Scientist: The target is a Cro/CI family transcriptional regulator from Aeromonas: MKKNDAIQFFGGSNALARALGAAKSTVSEWPEVIPEKFAARIHFVSGEKLDFCLEDYRPEQHETQQAA

The starting binder is a nanobody, numbered sequentially along its chain: QVQLVESGGGSVQPGGSLRLSCVVSGYTSGVGDTGWFRQVPGKGLEWVSGIYTGDGDTYYADSVKGRFTISQDNAKNTVYLQMNSLKPEDTAMYYCAASVLQRRSGGLRLYWGKGTQVTVSS

This is the structural model for those sequences.
């Protein structure tokens, strides 16, 4: 999940931070690809309007890991 | 496969309190985030609060922060929403929802309860 896609969906970085109950500075510090935990949370908060794909976070690692 | 059943709704006066419960059953090992949404008739669905079952991390919409508390009891597969200092604008149908990992796609899908009504009026 790209940060810009989430920002556009919520109508700005401040709106995204408010939708997560998070500080604006937390969102501004994210890399281009939103960290897995927050990407899953954004999918939840958006009511499934923003997609989550686990493969975006583990394509280079062939370890057995499961989301909690 | 995952089923959610809400309870605890009702009518209270402004400043009152209610505690909502959401019992999660079925395939629960793939559940990530669980929480609450609300809807006023004729308006869009609004996210209220969430909790991550893995580490118990909680998060809230700005409109309820400091008034509502989400918690979980893993032994009962139940998530709670303690609603304090209720206002007339909190009047809505409250829905429990859970995100569940879809093994085939590696995506998440939301499952929803049927809702429980909360009414705050004098």

How does it sit?

Colleague: Every structure and binding outcome here is computed, not measured. The nanobody covers the target helix bearing H43, F44 and V45, using framework F37 and W47 along with D33, Y59, L108 and L110. Its CDR2 aspartates, D55 and D57, form salt bridges with target K37, and D57 also pairs with target R41. The backbone of CDR3 hydrogen-bonds to target H43, E48 and L54.

Scientist: Taking that as the parent, what happens to binding with L110V in CDR3?

Colleague: Predicted binding stays put, so the parent stands. The shorter valine loses target H43 and G47 but keeps target F44 and E48, including the backbone hydrogen bond, which may be enough.

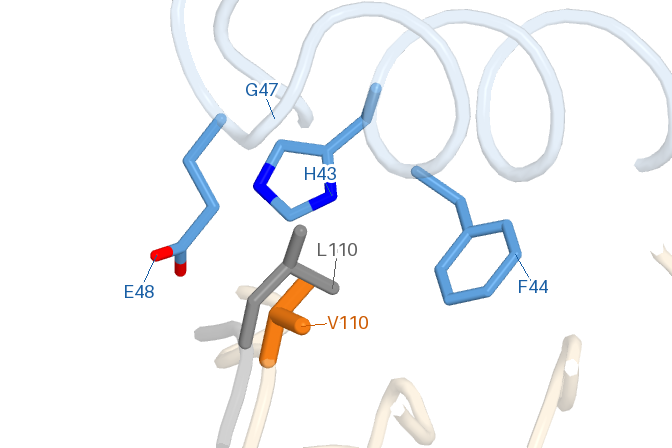
L110V beside target H43, F44, G47 and E48, with the old side chain gray, the new one orange and target residues blue. Here and below, any dashes link polar atoms that lie close in one sampled model; some don't hold up in repeat predictions, and the text doesn't count them.

Scientist: Does G32Y in CDR1 improve binding, or is it a liability?

Colleague: It improves predicted binding, and this mutant becomes the parent. Glycine had no lasting contact. Tyrosine hydrogen-bonds to target E36 and rests against target A40 and F52, apparently covering unused hydrophobic surface while satisfying a polar group.

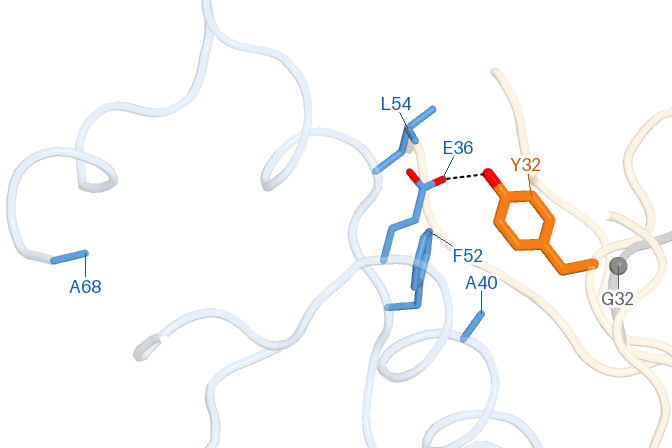
G32Y with target E36, A40, F52 and L54.

Scientist: Which direction does affinity move with Y59R in CDR2 plus L108R in CDR3?

Colleague: Sharply downward in the prediction, with no reliable placement of the nanobody. In the parent, Y59 lies against target R41 and V45, and L108 against target A40, H43 and F52. Positive charge plausibly suits neither spot, but the replacements can't be judged separately.

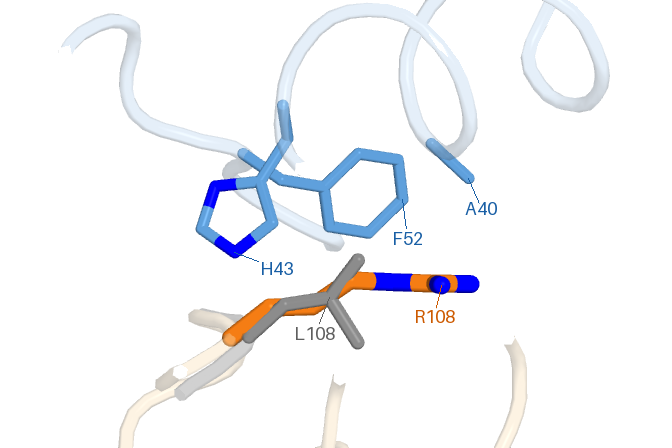
L108R with target A40, H43 and F52.

Scientist: Should L101K and R109Y, both in CDR3, go into affinity maturation?

Colleague: No; together they undermine predicted binding. Lysine gives up the leucine's hydrophobic contact with target L54, and binder Y32 loses packing against target E36 and F52. Position 109 only grazes target H43 and E48 with either residue. Either replacement could be responsible.

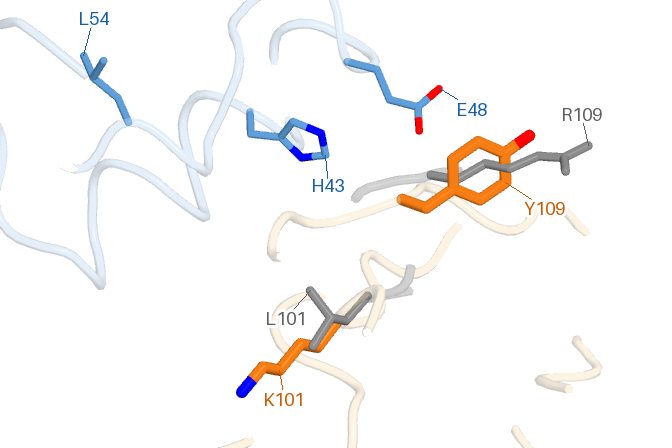
R109Y and L101K with target H43, E48 and L54.

Scientist: Suppose I introduce T34I in CDR1 along with L101Y. What happens?

Colleague: Binding is expected to stay put, and the parent is unchanged. Position 34 hardly reaches target F44 before or after, while tyrosine at 101 preserves the contact with target L54.

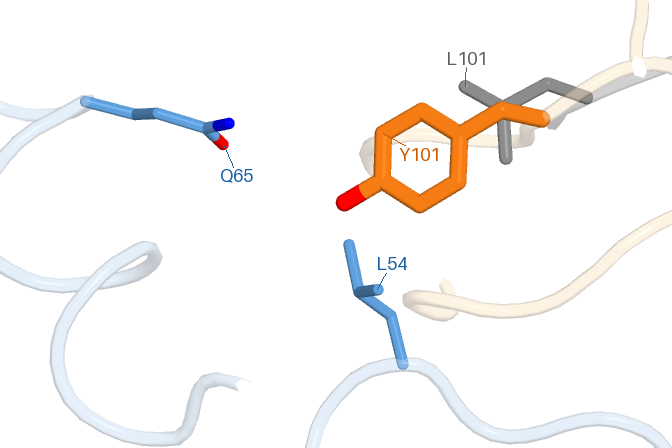
L101Y with target L54 and Q65.

Scientist: Do the CDR3 replacements G106L and R109Y help or hurt?

Colleague: Neither; the pair is predicted to be neutral and isn't kept. Leucine retains the glycine's backbone hydrogen bond to target L54 and adds packing against target L54 and E55. Y109 stays peripheral. There is evidently room for a side chain at 106, though opposing effects could be cancelling.

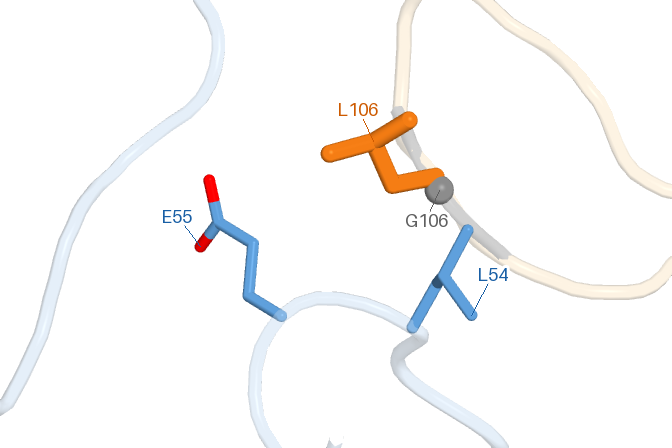
G106L with target L54 and E55.

Scientist: Which way does affinity go with Y32L?

Colleague: Downward, by prediction, so Y32 stays. Leucine only brushes target A40, losing both target F52 and the hydrogen bond to target E36. Hydrophobicity alone seems insufficient without the tyrosine's reach and hydroxyl.

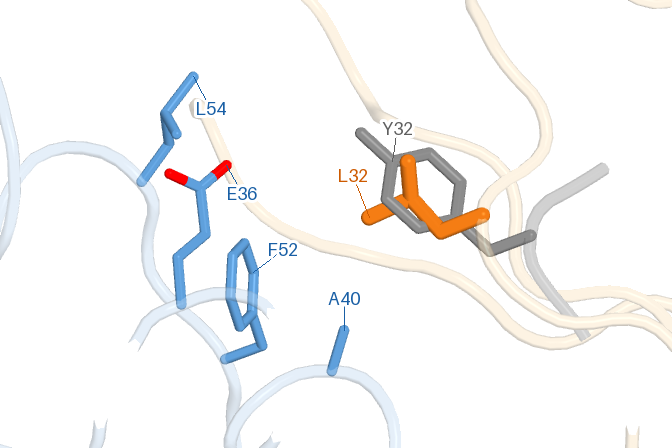
Y32L with target E36, A40, F52 and L54.

Scientist: Are Y59W and, in CDR3, S99T worth taking forward?

Colleague: No; the mutant is predicted to bind more weakly. Tryptophan keeps target R41 and V45 and adds target L20 and F44. Threonine also meets target F44, which serine hardly reached, while binder L110 loses target H43. The contacts mostly grow, so they don't readily explain the decline.

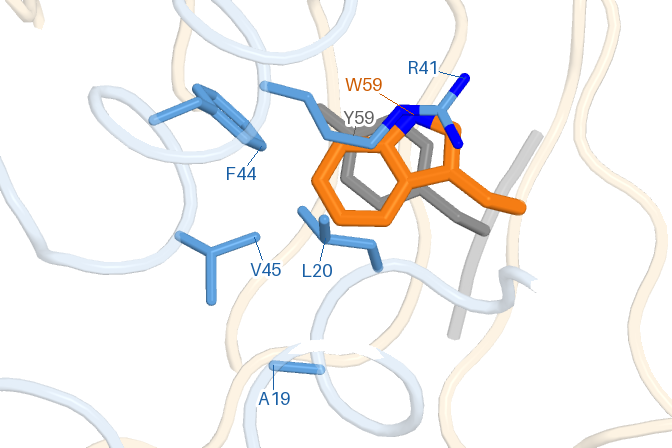
Y59W with target A19, L20, R41, F44 and V45.

Scientist: What happens to binding if I combine D33I in CDR1 with G106R?

Colleague: Predicted binding increases, making this the new parent. Isoleucine replaces a charge beside target F44 with hydrocarbon and extends to target A40. Arginine keeps the backbone bond to target L54, forms salt bridges with target E55 and E60, and hydrogen-bonds to the backbone of target R58. Binder D57 loses its salt bridge to target R41. Both replacements look chemically suitable, but neither can take sole credit.

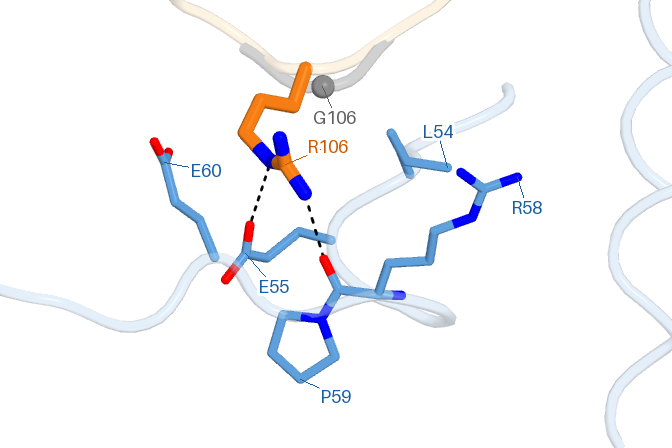
G106R with target L54, E55, R58, P59 and E60.

Scientist: Is A97Q with L110I, both in CDR3, an improvement or a liability?

Colleague: A severe liability, as modelled. Yet glutamine touches target F44 as alanine did, and isoleucine keeps the leucine's contacts, although binder L108 loses packing against target H43. That hardly explains so large a drop. A bigger, polar residue at 97 may fit poorly, but it isn't isolated here.

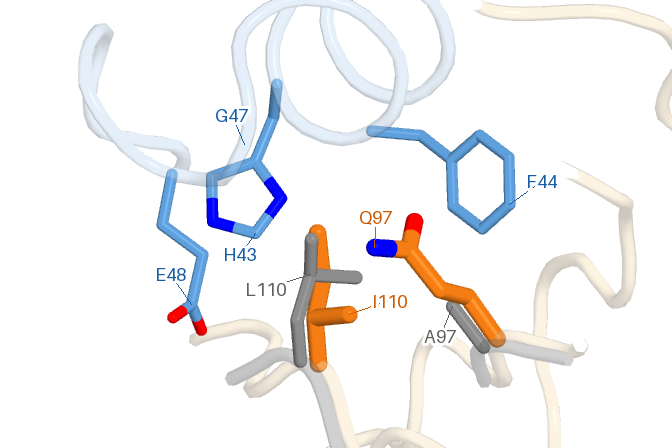
L110I and A97Q with target H43, F44, G47 and E48.

Scientist: Where does affinity move with G35Y in CDR1 plus R109K?

Colleague: Steeply downward in the prediction, which finds no dependable binding arrangement. The parent's G35 sits at the edge of contact with target F44, so a ring there might crowd the interface. R109K is chemically milder, but it can't be cleared.

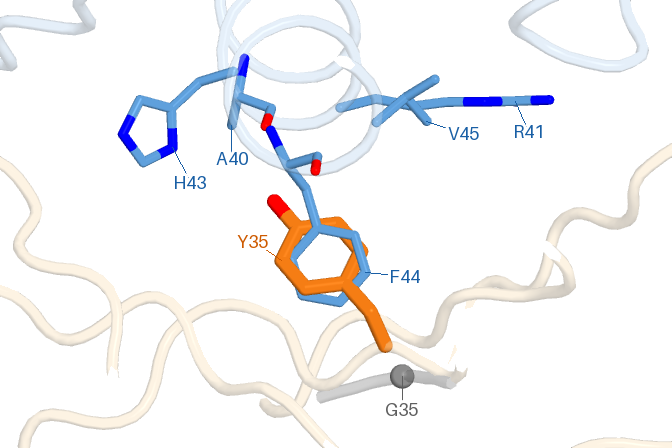
G35Y laid onto the parent's pose, with target A40, R41, H43, F44 and V45.

Scientist: Should R109Y go in by itself?

Colleague: No; it lowers predicted binding. Both side chains just skim target H43 and E48. Elsewhere, binder F37 loses target V45 and binder Y52 gains target R41, leaving no clear explanation. It may have contributed to the decline alongside L101K, though it was tolerated alongside G106L.

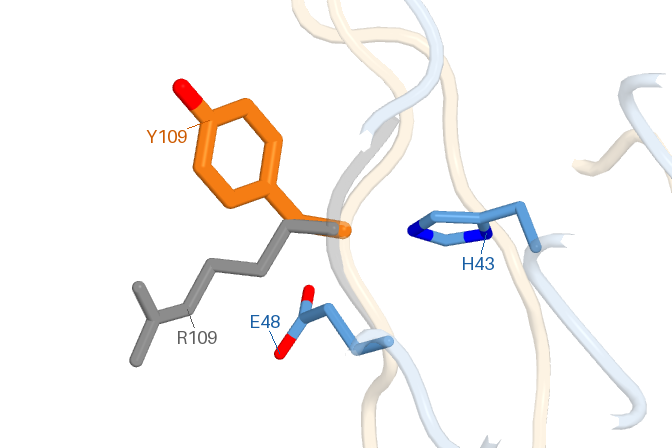
R109Y with target H43 and E48.

Scientist: And what happens with L101Y alone?

Colleague: Computed binding holds steady, so L101 remains. Tyrosine takes over the contact with target L54, while binder L108 loses packing against target H43. Either large hydrophobic side chain seems adequate at 101.

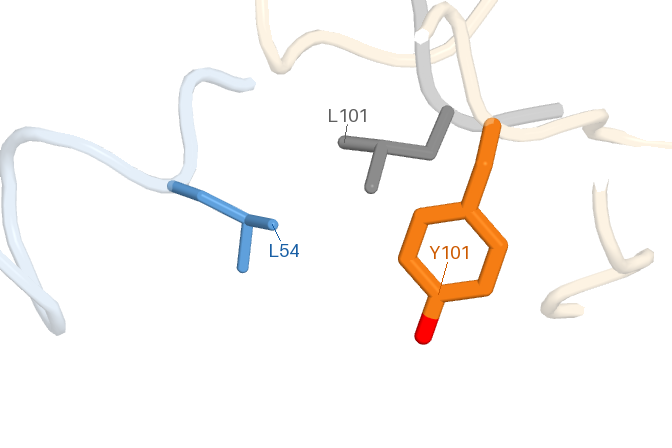
L101Y with target L54.

Scientist: Does G50Y in CDR2 help binding or harm it?

Colleague: It helps predicted binding and joins the parent. Where glycine made no lasting contact, tyrosine lies against target R41, F44 and V45 and hydrogen-bonds to R41, probably filling a gap over the helix. Binder Y59 and S99 gain hydrogen bonds to target K37 and H43 respectively, although framework F37 and W47 give up some packing.

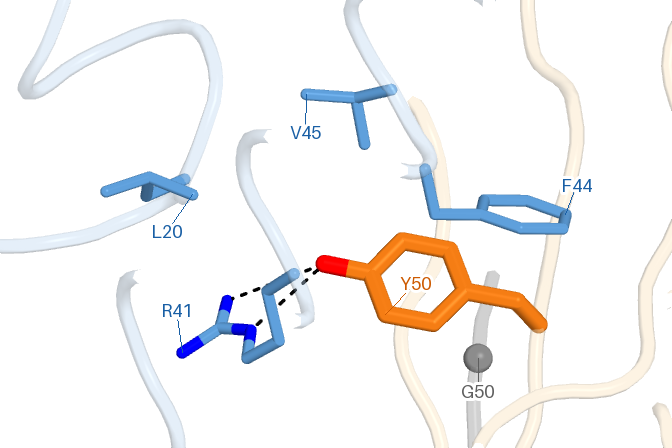
G50Y with target L20, R41, F44 and V45.

Scientist: Which direction does I33E take the affinity?

Colleague: Far downward, according to the prediction. Glutamate gains a salt bridge with target R41 and still touches target F44, but loses target A40. Hydrogen bonds from binder S99 to target H43 and binder L108 to target F52 also disappear. The salt bridge probably can't repay the cost of putting charge on a hydrophobic patch, consistent with the gain when D33 was replaced alongside G106R.

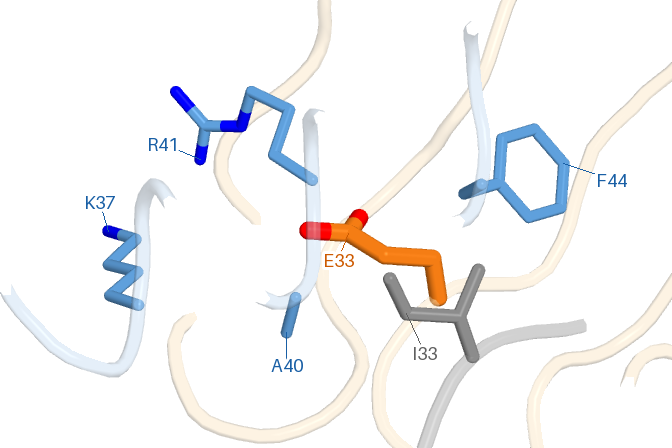
I33E with target K37, A40, R41 and F44.

Scientist: Should G54A in CDR2 and G107R in CDR3 go into the maturation round?

Colleague: Yes; they boost predicted binding, and the mutant becomes the parent. Position 54 makes no lasting contact either way. G107 only grazed target F52 and C53, whereas arginine rests on C53 and forms a salt bridge with target D51. That makes arginine the likelier contributor, though alanine could affect its own loop's shape.

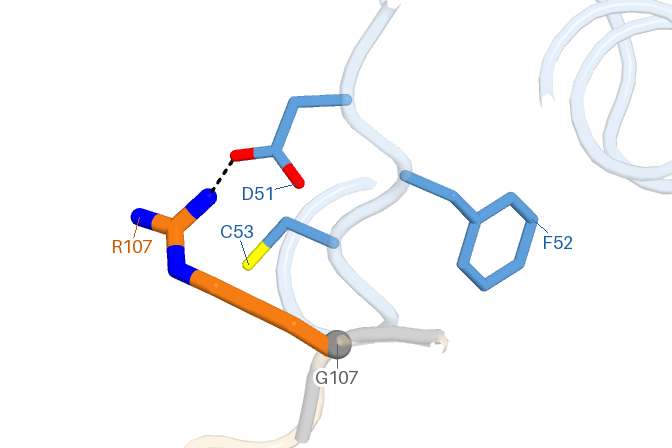
G107R with target D51, F52 and C53.

Scientist: If I introduce Y59Q, what happens?

Colleague: Predicted binding decreases greatly. Tyrosine hydrogen-bonded to target K37 and lay against target R41; glutamine contacts target L20 and G21 instead. Binder Y32 and Y50 also lose their hydrogen bonds to target E36 and R41. Tyrosine's particular shape may support this whole region, since the mutants carrying arginine or tryptophan here also fared worse, albeit with other replacements.

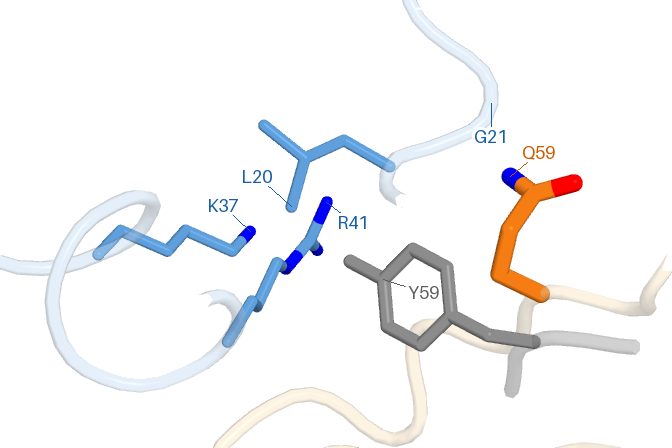
Y59Q with target L20, G21, K37 and R41.

Scientist: Is T34I together with Y50G a benefit or a liability?

Colleague: A predicted liability, so the parent stands. Position 34 remains marginal to target F44. Glycine gives up the ring's contacts with target R41, F44 and V45, and the hydrogen bonds from binder Y59 and S99 vanish. Losing Y50 is the likelier cause, given its earlier benefit alone.

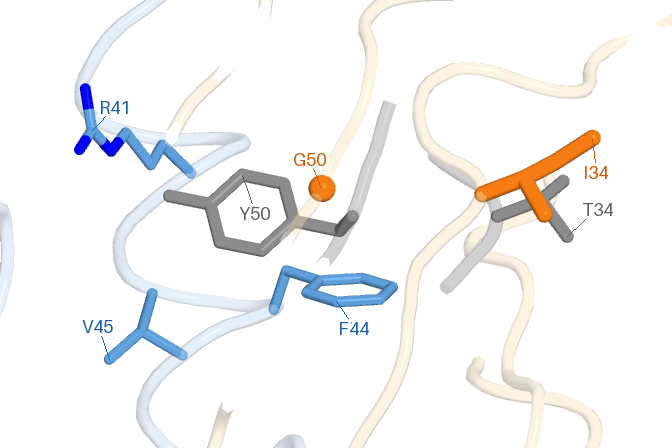
Y50G and T34I with target R41, F44 and V45.

Scientist: Which design comes out best overall?

Colleague: The one carrying G32Y, D33I, G50Y, G54A, G106R and G107R: QVQLVESGGGSVQPGGSLRLSCVVSGYTSGVYITGWFRQVPGKGLEWVSYIYTADGDTYYADSVKGRFTISQDNAKNTVYLQMNSLKPEDTAMYYCAASVLQRRSRRLRLYWGKGTQVTVSS

It is predicted to bind far better than the starting nanobody, with a confidently modelled interface.

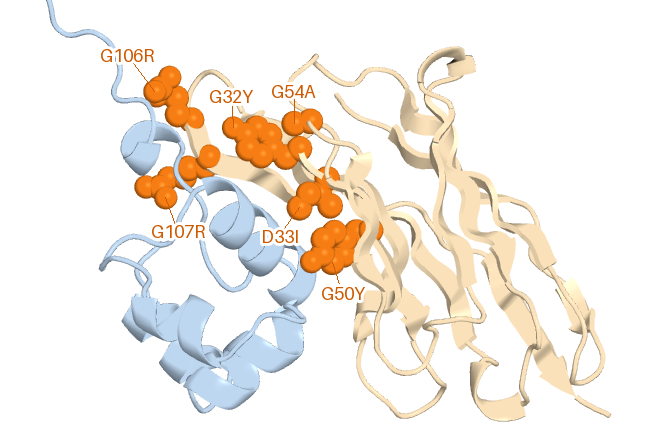
The whole final complex, target pale blue and binder pale orange, with side chains that differ from the start as orange spheres.

Scientist: So what does this target want from a binder?

Colleague: The predictions favor hydrophobic cover over target A40, F44, V45 and F52, supplied by binder I33, F37, W47, L108 and L110. They favor tyrosines at binder 32, 50 and 59, where rings provide packing and hydrogen bonds reach target E36, R41 and K37. Around the edge they favor complementary charge: binder D55 and D57 facing target K37, and binder R106 and R107 facing target E55 and D51. CDR3 keeps its backbone hydrogen bonds, while binder 101 accepts leucine or tyrosine and 110 tolerates valine.

They argue against glutamate at binder 33, leucine at 32, glutamine at 59 and tyrosine at 109. Bulk at 35 or 97 and positive charge at 101 or 108 are also suspect, though that evidence comes only from paired replacements.